# A nanobody against a Bacteroidota DUF1573 domain-containing protein

The target is a DUF1573 domain-containing protein from Bacteroidota. The structures described here are computed models, and every stated effect on binding comes from a computed interface score rather than an experiment.

Target sequence: MKKFIITAFIAVSGMIAQAQTTPEVENKKQADIAFDKETHDFGAIPQNIPATYTFTFKNSGKEPLIVTNAVASCGCTTPEWTKEPIMPGKKGFIKATYNAASLGVFNKAVTVMSNGKKGTLTLYIKGDVKAPGEIQPGSKTVN

Starting nanobody, numbered sequentially along the chain rather than by an antibody scheme: QVQLQESGGGLVQAGGSLRLSCAASGNIISSYANGWYRQAPGKEREFVAAILPNGQTSYADSVKGRFTISRDNAKNTVYLQMNSLKPEDTAVYYCASGNFRYWGQGTQVTVSS

Here is the predicted structure of the unmutated complex.
């Protein structure tokens, strides 16, 4: 035991030193994605009329940003997104279209993947699908 | 100032292939995003393809699966391989480099039916 104390310290110091020399990720050399908002409520919407919302984001990083994929939690939601690289300080979009086929309250996720520092993040669309003729006055208009 | 020179455009029949090249005068291909845009008569310039420093690529939906962007960092050159060409691909093709700060003069691609 006494003869190995020096060996144990050397081994621990070596492991600590290698663990402390984690790969340097240049903070200023990363893209980053920043959304204006991450949830959209359509409110009451008519059945079978697709509802679309465009989430706007900014590249808040220092490197070009690519959205590599956007995946909906169900086939009822179709995502579209900016395909070109978004330069630092410039904007892009994630568009989500809900088919509104099923009546009732919904809350659907769109997972956005990018080369940005966050990697992935989740957007939400929600609302309440009403039968034709049940749309109350003052309901949000879908484009 | 960085200069970009496109080449490889021309006339081709529908279903054919062309390979565009973009040679840069500075060492910018490996360090920055590079890509291709196109503009048809009477239309706005539109994105075609891009390649990032780490090799990640992105394509417009209208060309995905038919066009391939690549690069040769040693030659400071970016390529666009265009397969299964359609008349709708007829346009002036522009190289963009240095995170799209620098643009070439363009090369005409004409796809006859």
């Amino acid at each position: 035991m006494k003869k190995f104390i020096i060996t144990a310290f050397i081994a621990v110091s070596g492991m600590i030193a290698q663990a402390q020399t984690t790969p340097e990720v240049e903070n200023k050399k990363q893209a980053d994605i920043a959304f204006d908002k991450e949830t959209h409520d359509f409110g009451a919407i008519p059945q079978n009329i697709p509802a679309t919302y465009t989430f706007t984001f900014k590249n808040s990083g220092k490197e070009p940003l690519i959205v590599t994929n956007a995946v909906a939690s169900c086939g009822c939601t179709t995502p579209e997104w900016t395909k070109e690289p978004i330069m630092p300080g410039k904007k892009g979009f994630i568009k989500a279209t809900y088919n509104a086929a099923s009546l009732g309250v919904f809350n659907k996720a769109v997972t956005v993947m990018s080369n940005g520092k966050k990697g992935t993040l989740t957007l939400y669309i929600k609302g309440d699908v009403k039968a034709p003729g049940e749309i109350q006055p003052g309901s949000k208009t879908v484009n | 100032q960085v200069q970009l020179q496109e080449s490889g455009g021309g006339l081709v029949q529908a279903g054919g292939s062309l390979r565009l090249s973009c040679a840069a005068s500075g060492n910018i291909i490996s360090s920055y995003a590079n890509g291709w845009y196109r503009q048809a008569p009477g239309k706005e310039r539109e994105f075609v393809a891009a390649i990032l420093p780490n090799g990640q690529t992105s394509y417009a939906d209208s060309v995905k699966g038919r066009f391939t962007i690549s690069r040769d960092n040693a030659k400071n050159t970016v390529y666009l391989q265009m397969n299964s060409l359609k008349p709708e691909d007829t346009a002036v093709y522009y190289c963009a480099s240095g995170n799209f700060r620098y643009w070439g003069q363009g090369t005409q691609v004409t796809v006859s039916s």

## CDR3 position 100, facing Pro85 and Met87

The first mutant carried Phe100His, in CDR3. It was a far poorer predicted binder than the starting design, which stayed as the baseline. Phe100 had packed against the target's Pro85 and Met87, two nonpolar loop residues. With histidine there, the model no longer settled on a confident placement, so there were no new contacts to read. Histidine is smaller and more polar than phenylalanine, which may have made it a weaker partner for that nonpolar pair.

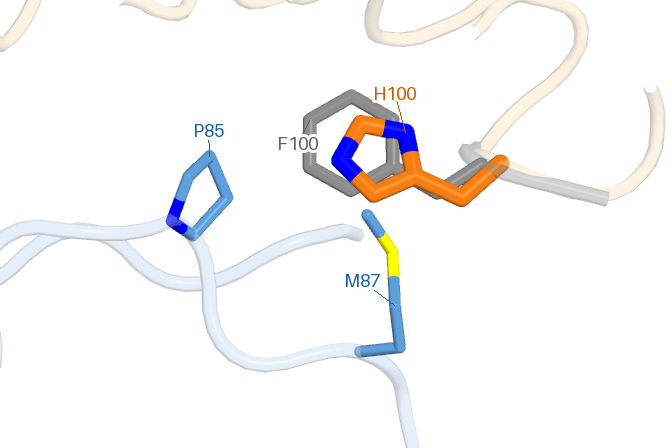
Phe100His in close-up, laid onto the earlier design's pose: old side chain gray, new one orange, target Pro85 and Met87 blue. Dashes in these pictures mark polar contacts in a single prediction; the text follows the consensus of the predictions, so the two can differ.

## CDR2 positions 52 and 58, facing Ile66, Lys83 and Pro85

The next mutant carried Leu52Trp, in CDR2. Predicted affinity was far lower, and the baseline was unchanged. Leu52 had packed on the target's Ile66 and Pro85. The tryptophan variant gave no trustworthy pose, and a likely reason is size: the indole is much bulkier than the leucine side chain it replaced.

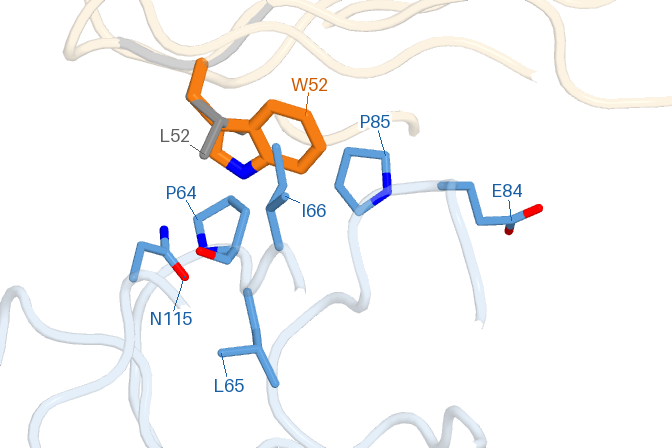
Leu52Trp in close-up, laid onto the earlier design's pose, with target Ile66, Pro85 and Asn115 among the residues drawn.

Leu52Tyr followed at the same position. This substitution, too, was predicted to diminish binding severely, and it was not kept. The leucine contacts at stake were the same, with Ile66 and Pro85, and again the model could not place the variant with confidence. Tyrosine is larger than leucine and also brings a polar hydroxyl, either of which could have been unwelcome beside these nonpolar residues.

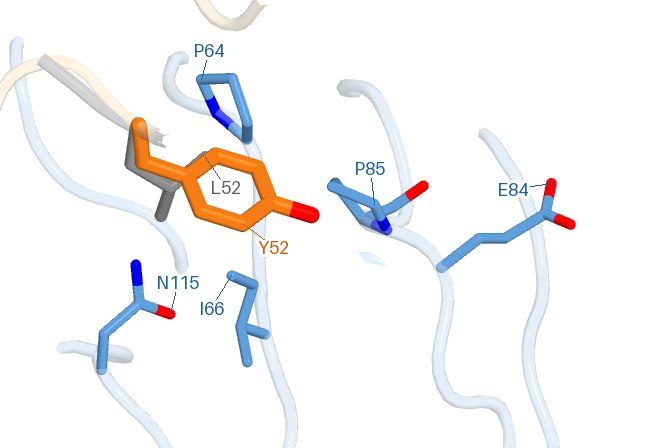
Leu52Tyr in close-up, laid onto the earlier design's pose, with target Ile66, Pro85 and Asn115 among the residues drawn.

Attention then moves along CDR2 to Ser58Lys. The mutant was expected to be a much weaker binder, so Ser58 remained in the baseline. Ser58 had done two jobs: it packed on Ile66, and its side chain hydrogen-bonded to the backbone of the target's Lys83. No reliable interface was modelled for the lysine variant. Charge offers a plausible explanation, since the substitution put a second positive side chain near Lys83.

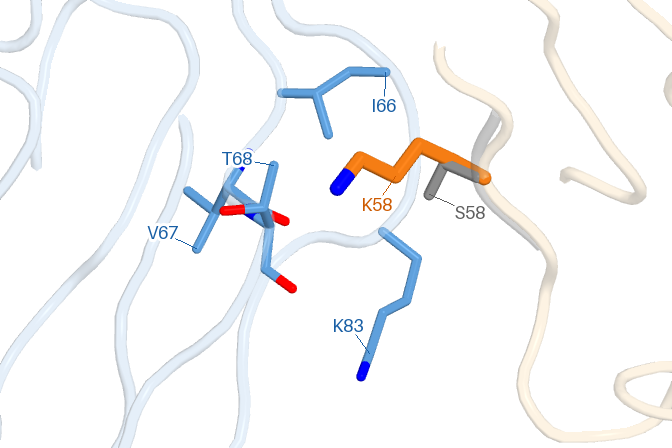
Ser58Lys in close-up, laid onto the earlier design's pose, with target Ile66, Val67, Thr68 and Lys83.

Leu52Asn returned to position 52. Predicted affinity fell steeply once more, and leucine stayed. Asparagine is close to leucine in size, so bulk is an unlikely culprit here. Polarity is the more probable one, because an amide is a poor substitute for a hydrocarbon side chain against Ile66 and Pro85. The model offered no dependable contacts for the new residue.

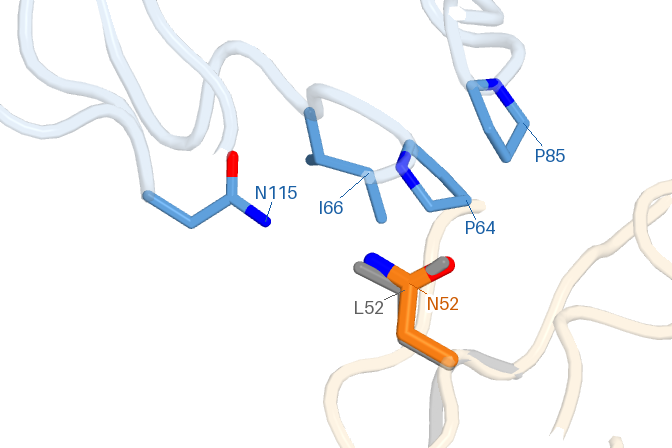
Leu52Asn in close-up, laid onto the earlier design's pose, with target Pro64, Ile66, Pro85 and Asn115.

## CDR2 and CDR3 changed together

One mutant combined Ser58Ala in CDR2 with Asn99Glu in CDR3. The pair made a far poorer predicted binder, and neither substitution was carried forward. Alanine lacks the hydroxyl that Ser58 had used to reach the Lys83 backbone, while glutamate placed a charge where Asn99 had packed on the target's Pro64 and Met87. Either change might have been harmful, but the two were made together and the model reached no confident pose, so the loss cannot be divided between them.

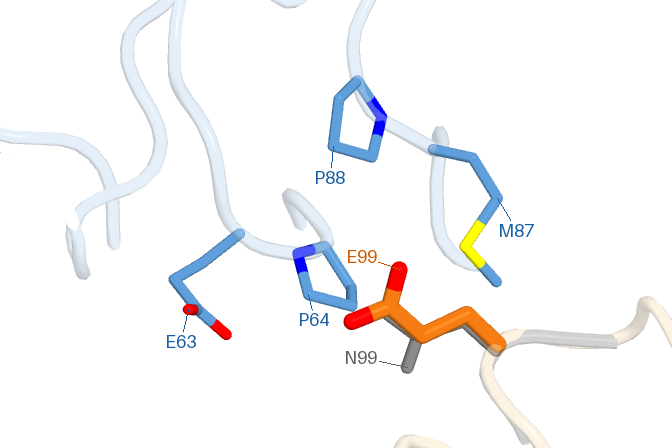
Asn99Glu in close-up, laid onto the earlier design's pose, with target Glu63, Pro64, Met87 and Pro88.

Phe100Val was the next mutant, back in CDR3. It was predicted to bind far less well than the baseline, which still had phenylalanine. Valine is nonpolar, as Phe100 was, but much smaller, so it probably could not cover Pro85 and Met87 as fully. That remains an inference, as the variant's own interface was not modelled with any certainty.

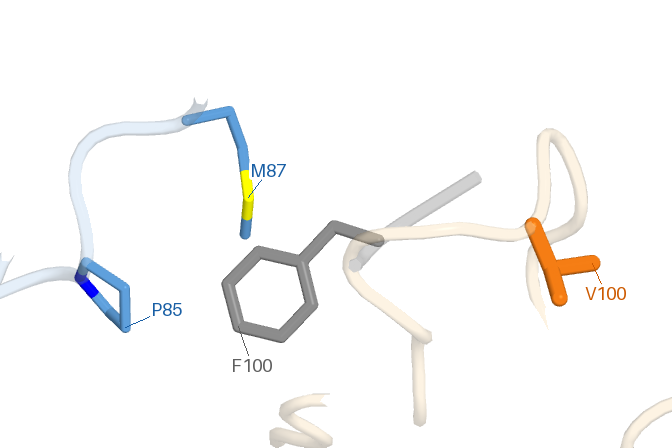
Phe100Val in close-up, laid onto the earlier design's pose, with target Pro85 and Met87.

The following mutant joined Thr57Tyr in CDR2 to Phe100Arg in CDR3. It was a better predicted binder, and both substitutions entered the baseline. Position 57 made only marginal contact with Ile66 before and after. At position 100, the packing on Pro85 and Met87 gave way to a salt bridge between Arg100 and the target's Glu84. The binder's framework residue Tyr37, already hydrogen-bonded to Glu84, now packed on it as well. The pairing of opposite charges is an attractive explanation, though this double mutant alone cannot assign the credit.

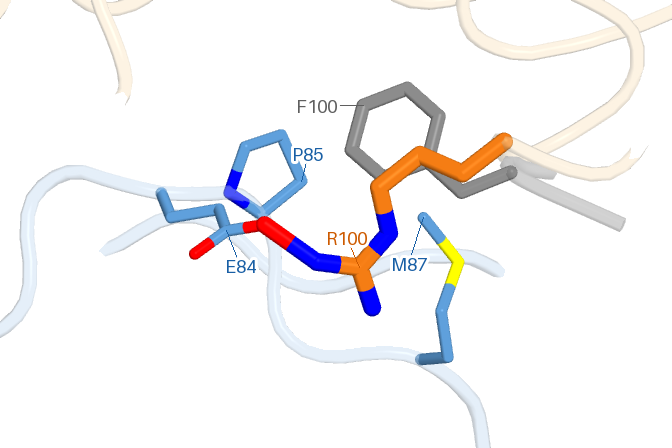
Phe100Arg in close-up, with target Glu84, Pro85 and Met87.

## The outer part of the CDR2 contact: positions 56 and 57

Gln56Ile came next, in CDR2. Predicted affinity was higher again, and isoleucine joined the baseline. Gln56 had only grazed Ile66, Thr68 and Asn115 of the target. Ile56 packed properly on Ile66 and Asn115. A nonpolar side chain probably suits Ile66 better than glutamine's polar amide does.

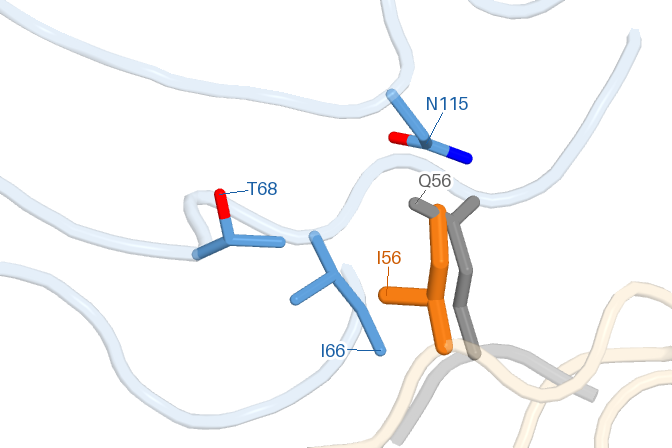
Gln56Ile in close-up, with target Ile66, Thr68 and Asn115.

In the next mutant, Arg100Pro replaced the recently introduced arginine. It was expected to be a weaker binder, and Arg100 was retained. In the current baseline Arg100 both formed its salt bridge with Glu84 and packed on Met87; Pro100 kept no lasting contact with the target. Proline has no charge to offer Glu84, which fits the predicted loss. Because this was a single change, it also supports a useful role for Arg100 itself.

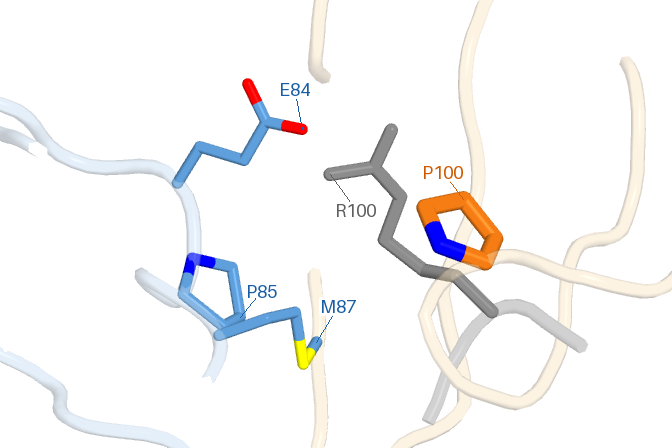
Arg100Pro in close-up, with target Glu84, Pro85 and Met87.

Tyr57Glu tested the other residue introduced alongside that arginine. Predicted affinity was essentially unchanged, and the baseline kept tyrosine. Both side chains touched Ile66 only lightly, so swapping an aromatic residue for an acidic one made little difference to the modelled contacts. The simplest reading is that position 57 contributed little directly.

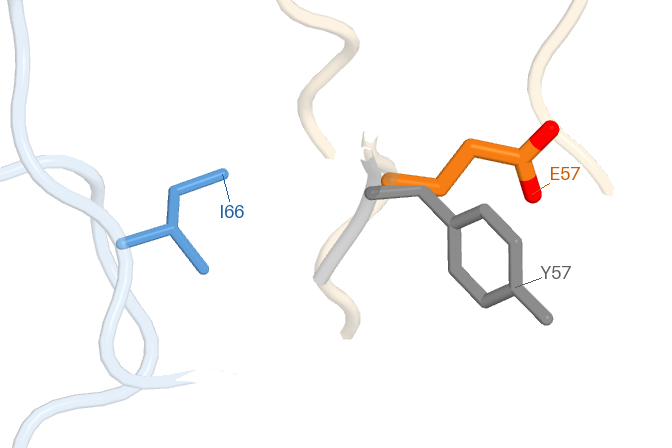
Tyr57Glu in close-up, with target Ile66.

## Leu52 and Asn99 revisited

A double mutant then paired Leu52His with Arg100Glu. It was predicted to diminish binding drastically, and both original residues stayed. In this baseline Leu52 packed on Ile66, and Arg100 held its salt bridge with Glu84 and its contact with Met87. Glutamate would set like charge against Glu84, and histidine is more polar than leucine. Both are reasonable suspects, but no confident complex emerged and the effects cannot be separated.

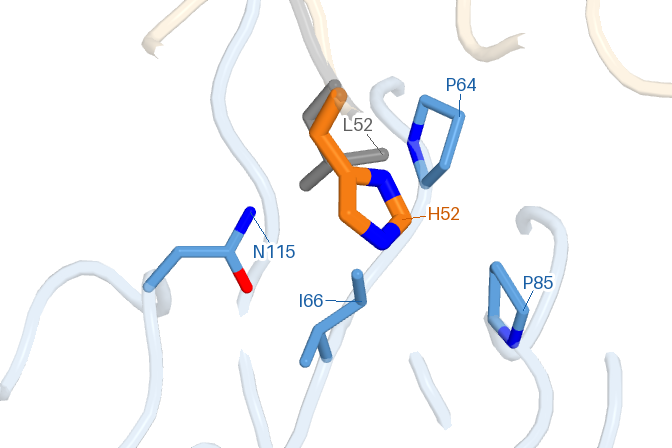
Leu52His in close-up, laid onto the earlier design's pose, with target Pro64, Ile66, Pro85 and Asn115.

Another CDR2 pair was Leu52Ile with Ser58Arg. The result was a much poorer predicted binder, so the baseline did not move. Leu52Ile is a mild change, one nonpolar side chain for another of the same size. Ser58Arg is more drastic, placing a large positive group near Lys83 in place of the small hydroxyl that bonded to its backbone. Arginine therefore looks the likelier source of trouble, but the pair leaves isoleucine untested by itself, and the modelled pose was too uncertain to help.

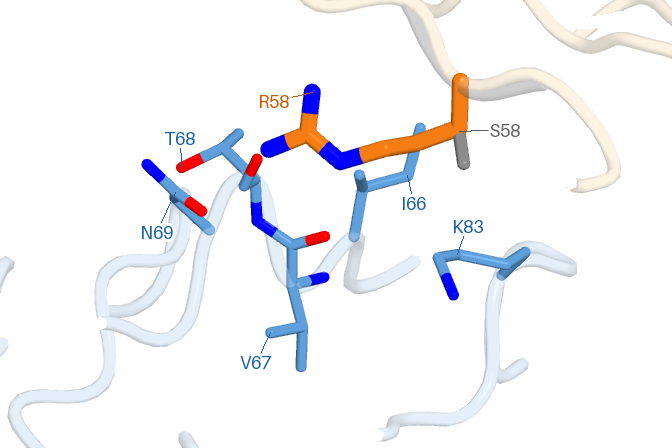
Ser58Arg in close-up, laid onto the earlier design's pose, with target Ile66, Val67, Thr68, Asn69 and Lys83.

Asn99Tyr changed CDR3 alone. Predicted affinity dropped sharply, and asparagine was kept. Asn99 had packed on Pro64 and Met87. Tyrosine is considerably larger, and the space occupied by asparagine may not have accommodated it. The model found no convincing arrangement from which to check this.

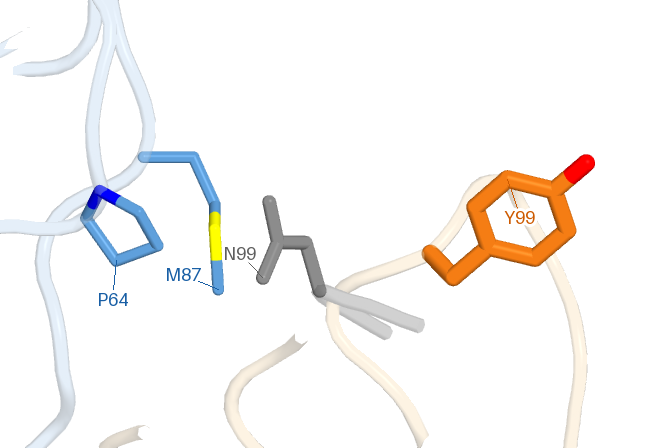
Asn99Tyr in close-up, laid onto the earlier design's pose, with target Pro64 and Met87.

The same position changed again in a mutant carrying Leu52Phe and Asn99Lys. It, too, was expected to be a far weaker binder, and neither substitution was adopted. Phenylalanine is bulkier than the leucine that packed on Ile66, and lysine is longer than asparagine and charged, facing Pro64 and Met87. Without a confident pose, the blame cannot be apportioned.

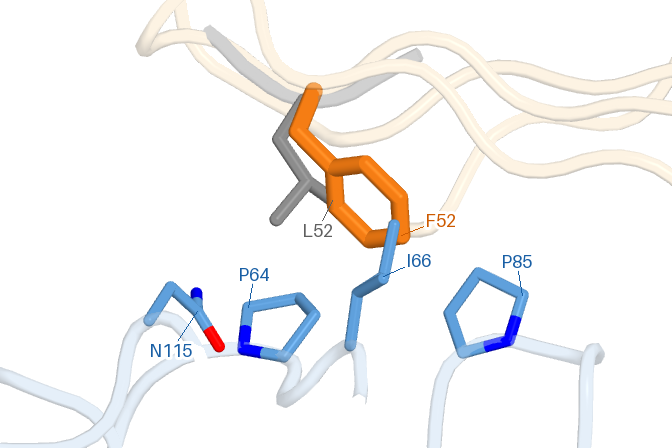
Leu52Phe in close-up, laid onto the earlier design's pose, with target Pro64, Ile66, Pro85 and Asn115.

## CDR1 position 33 and the neighbouring CDR2 contacts

Ala33Leu altered CDR1. The substitution was predicted to boost binding, and it became part of the baseline. Ala33 had packed on Pro64 alone, whereas Leu33 packed on both Pro64 and Pro85. The larger nonpolar side chain probably covered more of the proline surface. Leu52 also gained a contact with Asn115.

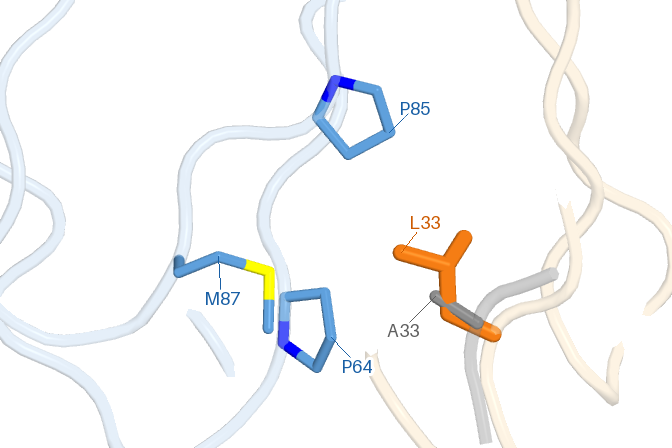
Ala33Leu in close-up, with target Pro64, Pro85 and Met87.

Tyr57Trp returned to CDR2. This mutant was a poorer predicted binder, and Tyr57 remained. Tryptophan brushed Ile66 as lightly as tyrosine had, so its own contacts do not explain the drop. The one recorded difference lay nearby, where Leu52 lost its packing on Asn115; that may account for some of the predicted loss.

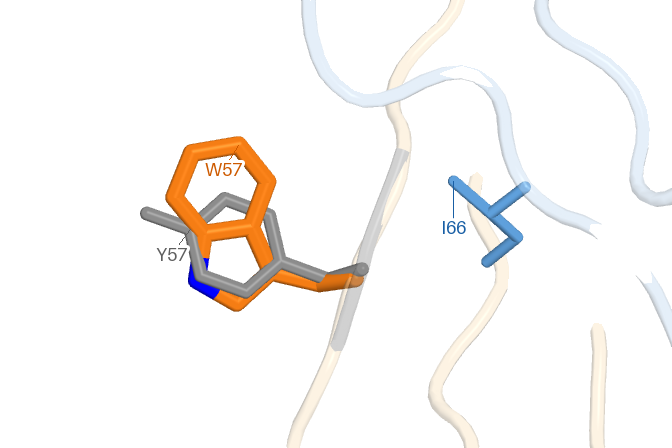
Tyr57Trp in close-up, the old binder laid onto the new pose, with target Ile66.

The best design overall was therefore the Ala33Leu mutant, which carries Ala33Leu, Gln56Ile, Thr57Tyr and Phe100Arg. Its predicted affinity was far higher than that of the starting nanobody, and its interface was modelled with confidence.

Final nanobody: QVQLQESGGGLVQAGGSLRLSCAASGNIISSYLNGWYRQAPGKEREFVAAILPNGIYSYADSVKGRFTISRDNAKNTVYLQMNSLKPEDTAVYYCASGNRRYWGQGTQVTVSS

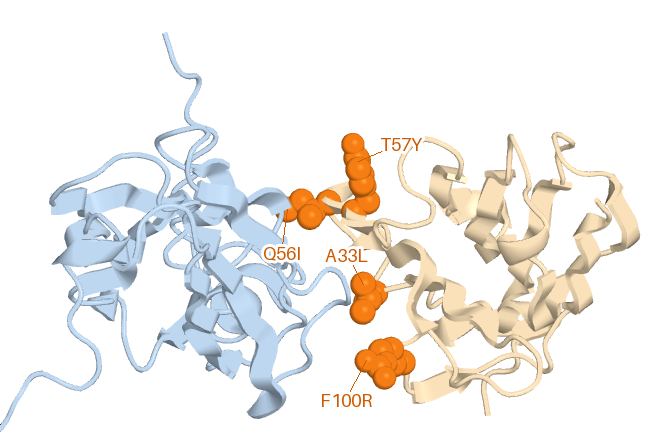
The whole final complex, target pale blue and binder pale orange, with the side chains that differ from the start as orange spheres.

## What this target wants from a binder

The predictions favor a nonpolar core with charges matched at its edges. Binder position 33 gained from leucine over alanine against Pro64 and Pro85, and position 56 from isoleucine over glutamine against Ile66 and Asn115. Position 52 is best left as leucine: tryptophan, tyrosine and asparagine each failed alone, while histidine, isoleucine and phenylalanine were tried only in losing pairs.

Position 100 favors arginine, which can pair with Glu84. Proline was worse in the same setting, and histidine and valine were worse than the original phenylalanine; glutamate was seen only in a losing pair. Arginine's own gain was never isolated from that of Thr57Tyr, although the proline result supports it.

Small polar residues suit positions 58 and 99. Lysine at 58 and tyrosine at 99 were strongly disfavored, and the other replacements failed only in combination. Position 57 tolerated glutamate but not tryptophan. Framework residues Tyr37, Phe47 and Asp61, together with Ala50 in CDR2, were never varied, yet they contact Glu84, Lys83 and Pro85 in the final model, so keeping them is the cautious choice. Above all, the predictions advise against extra positive charge near Lys83 and against bulk or polarity at position 52.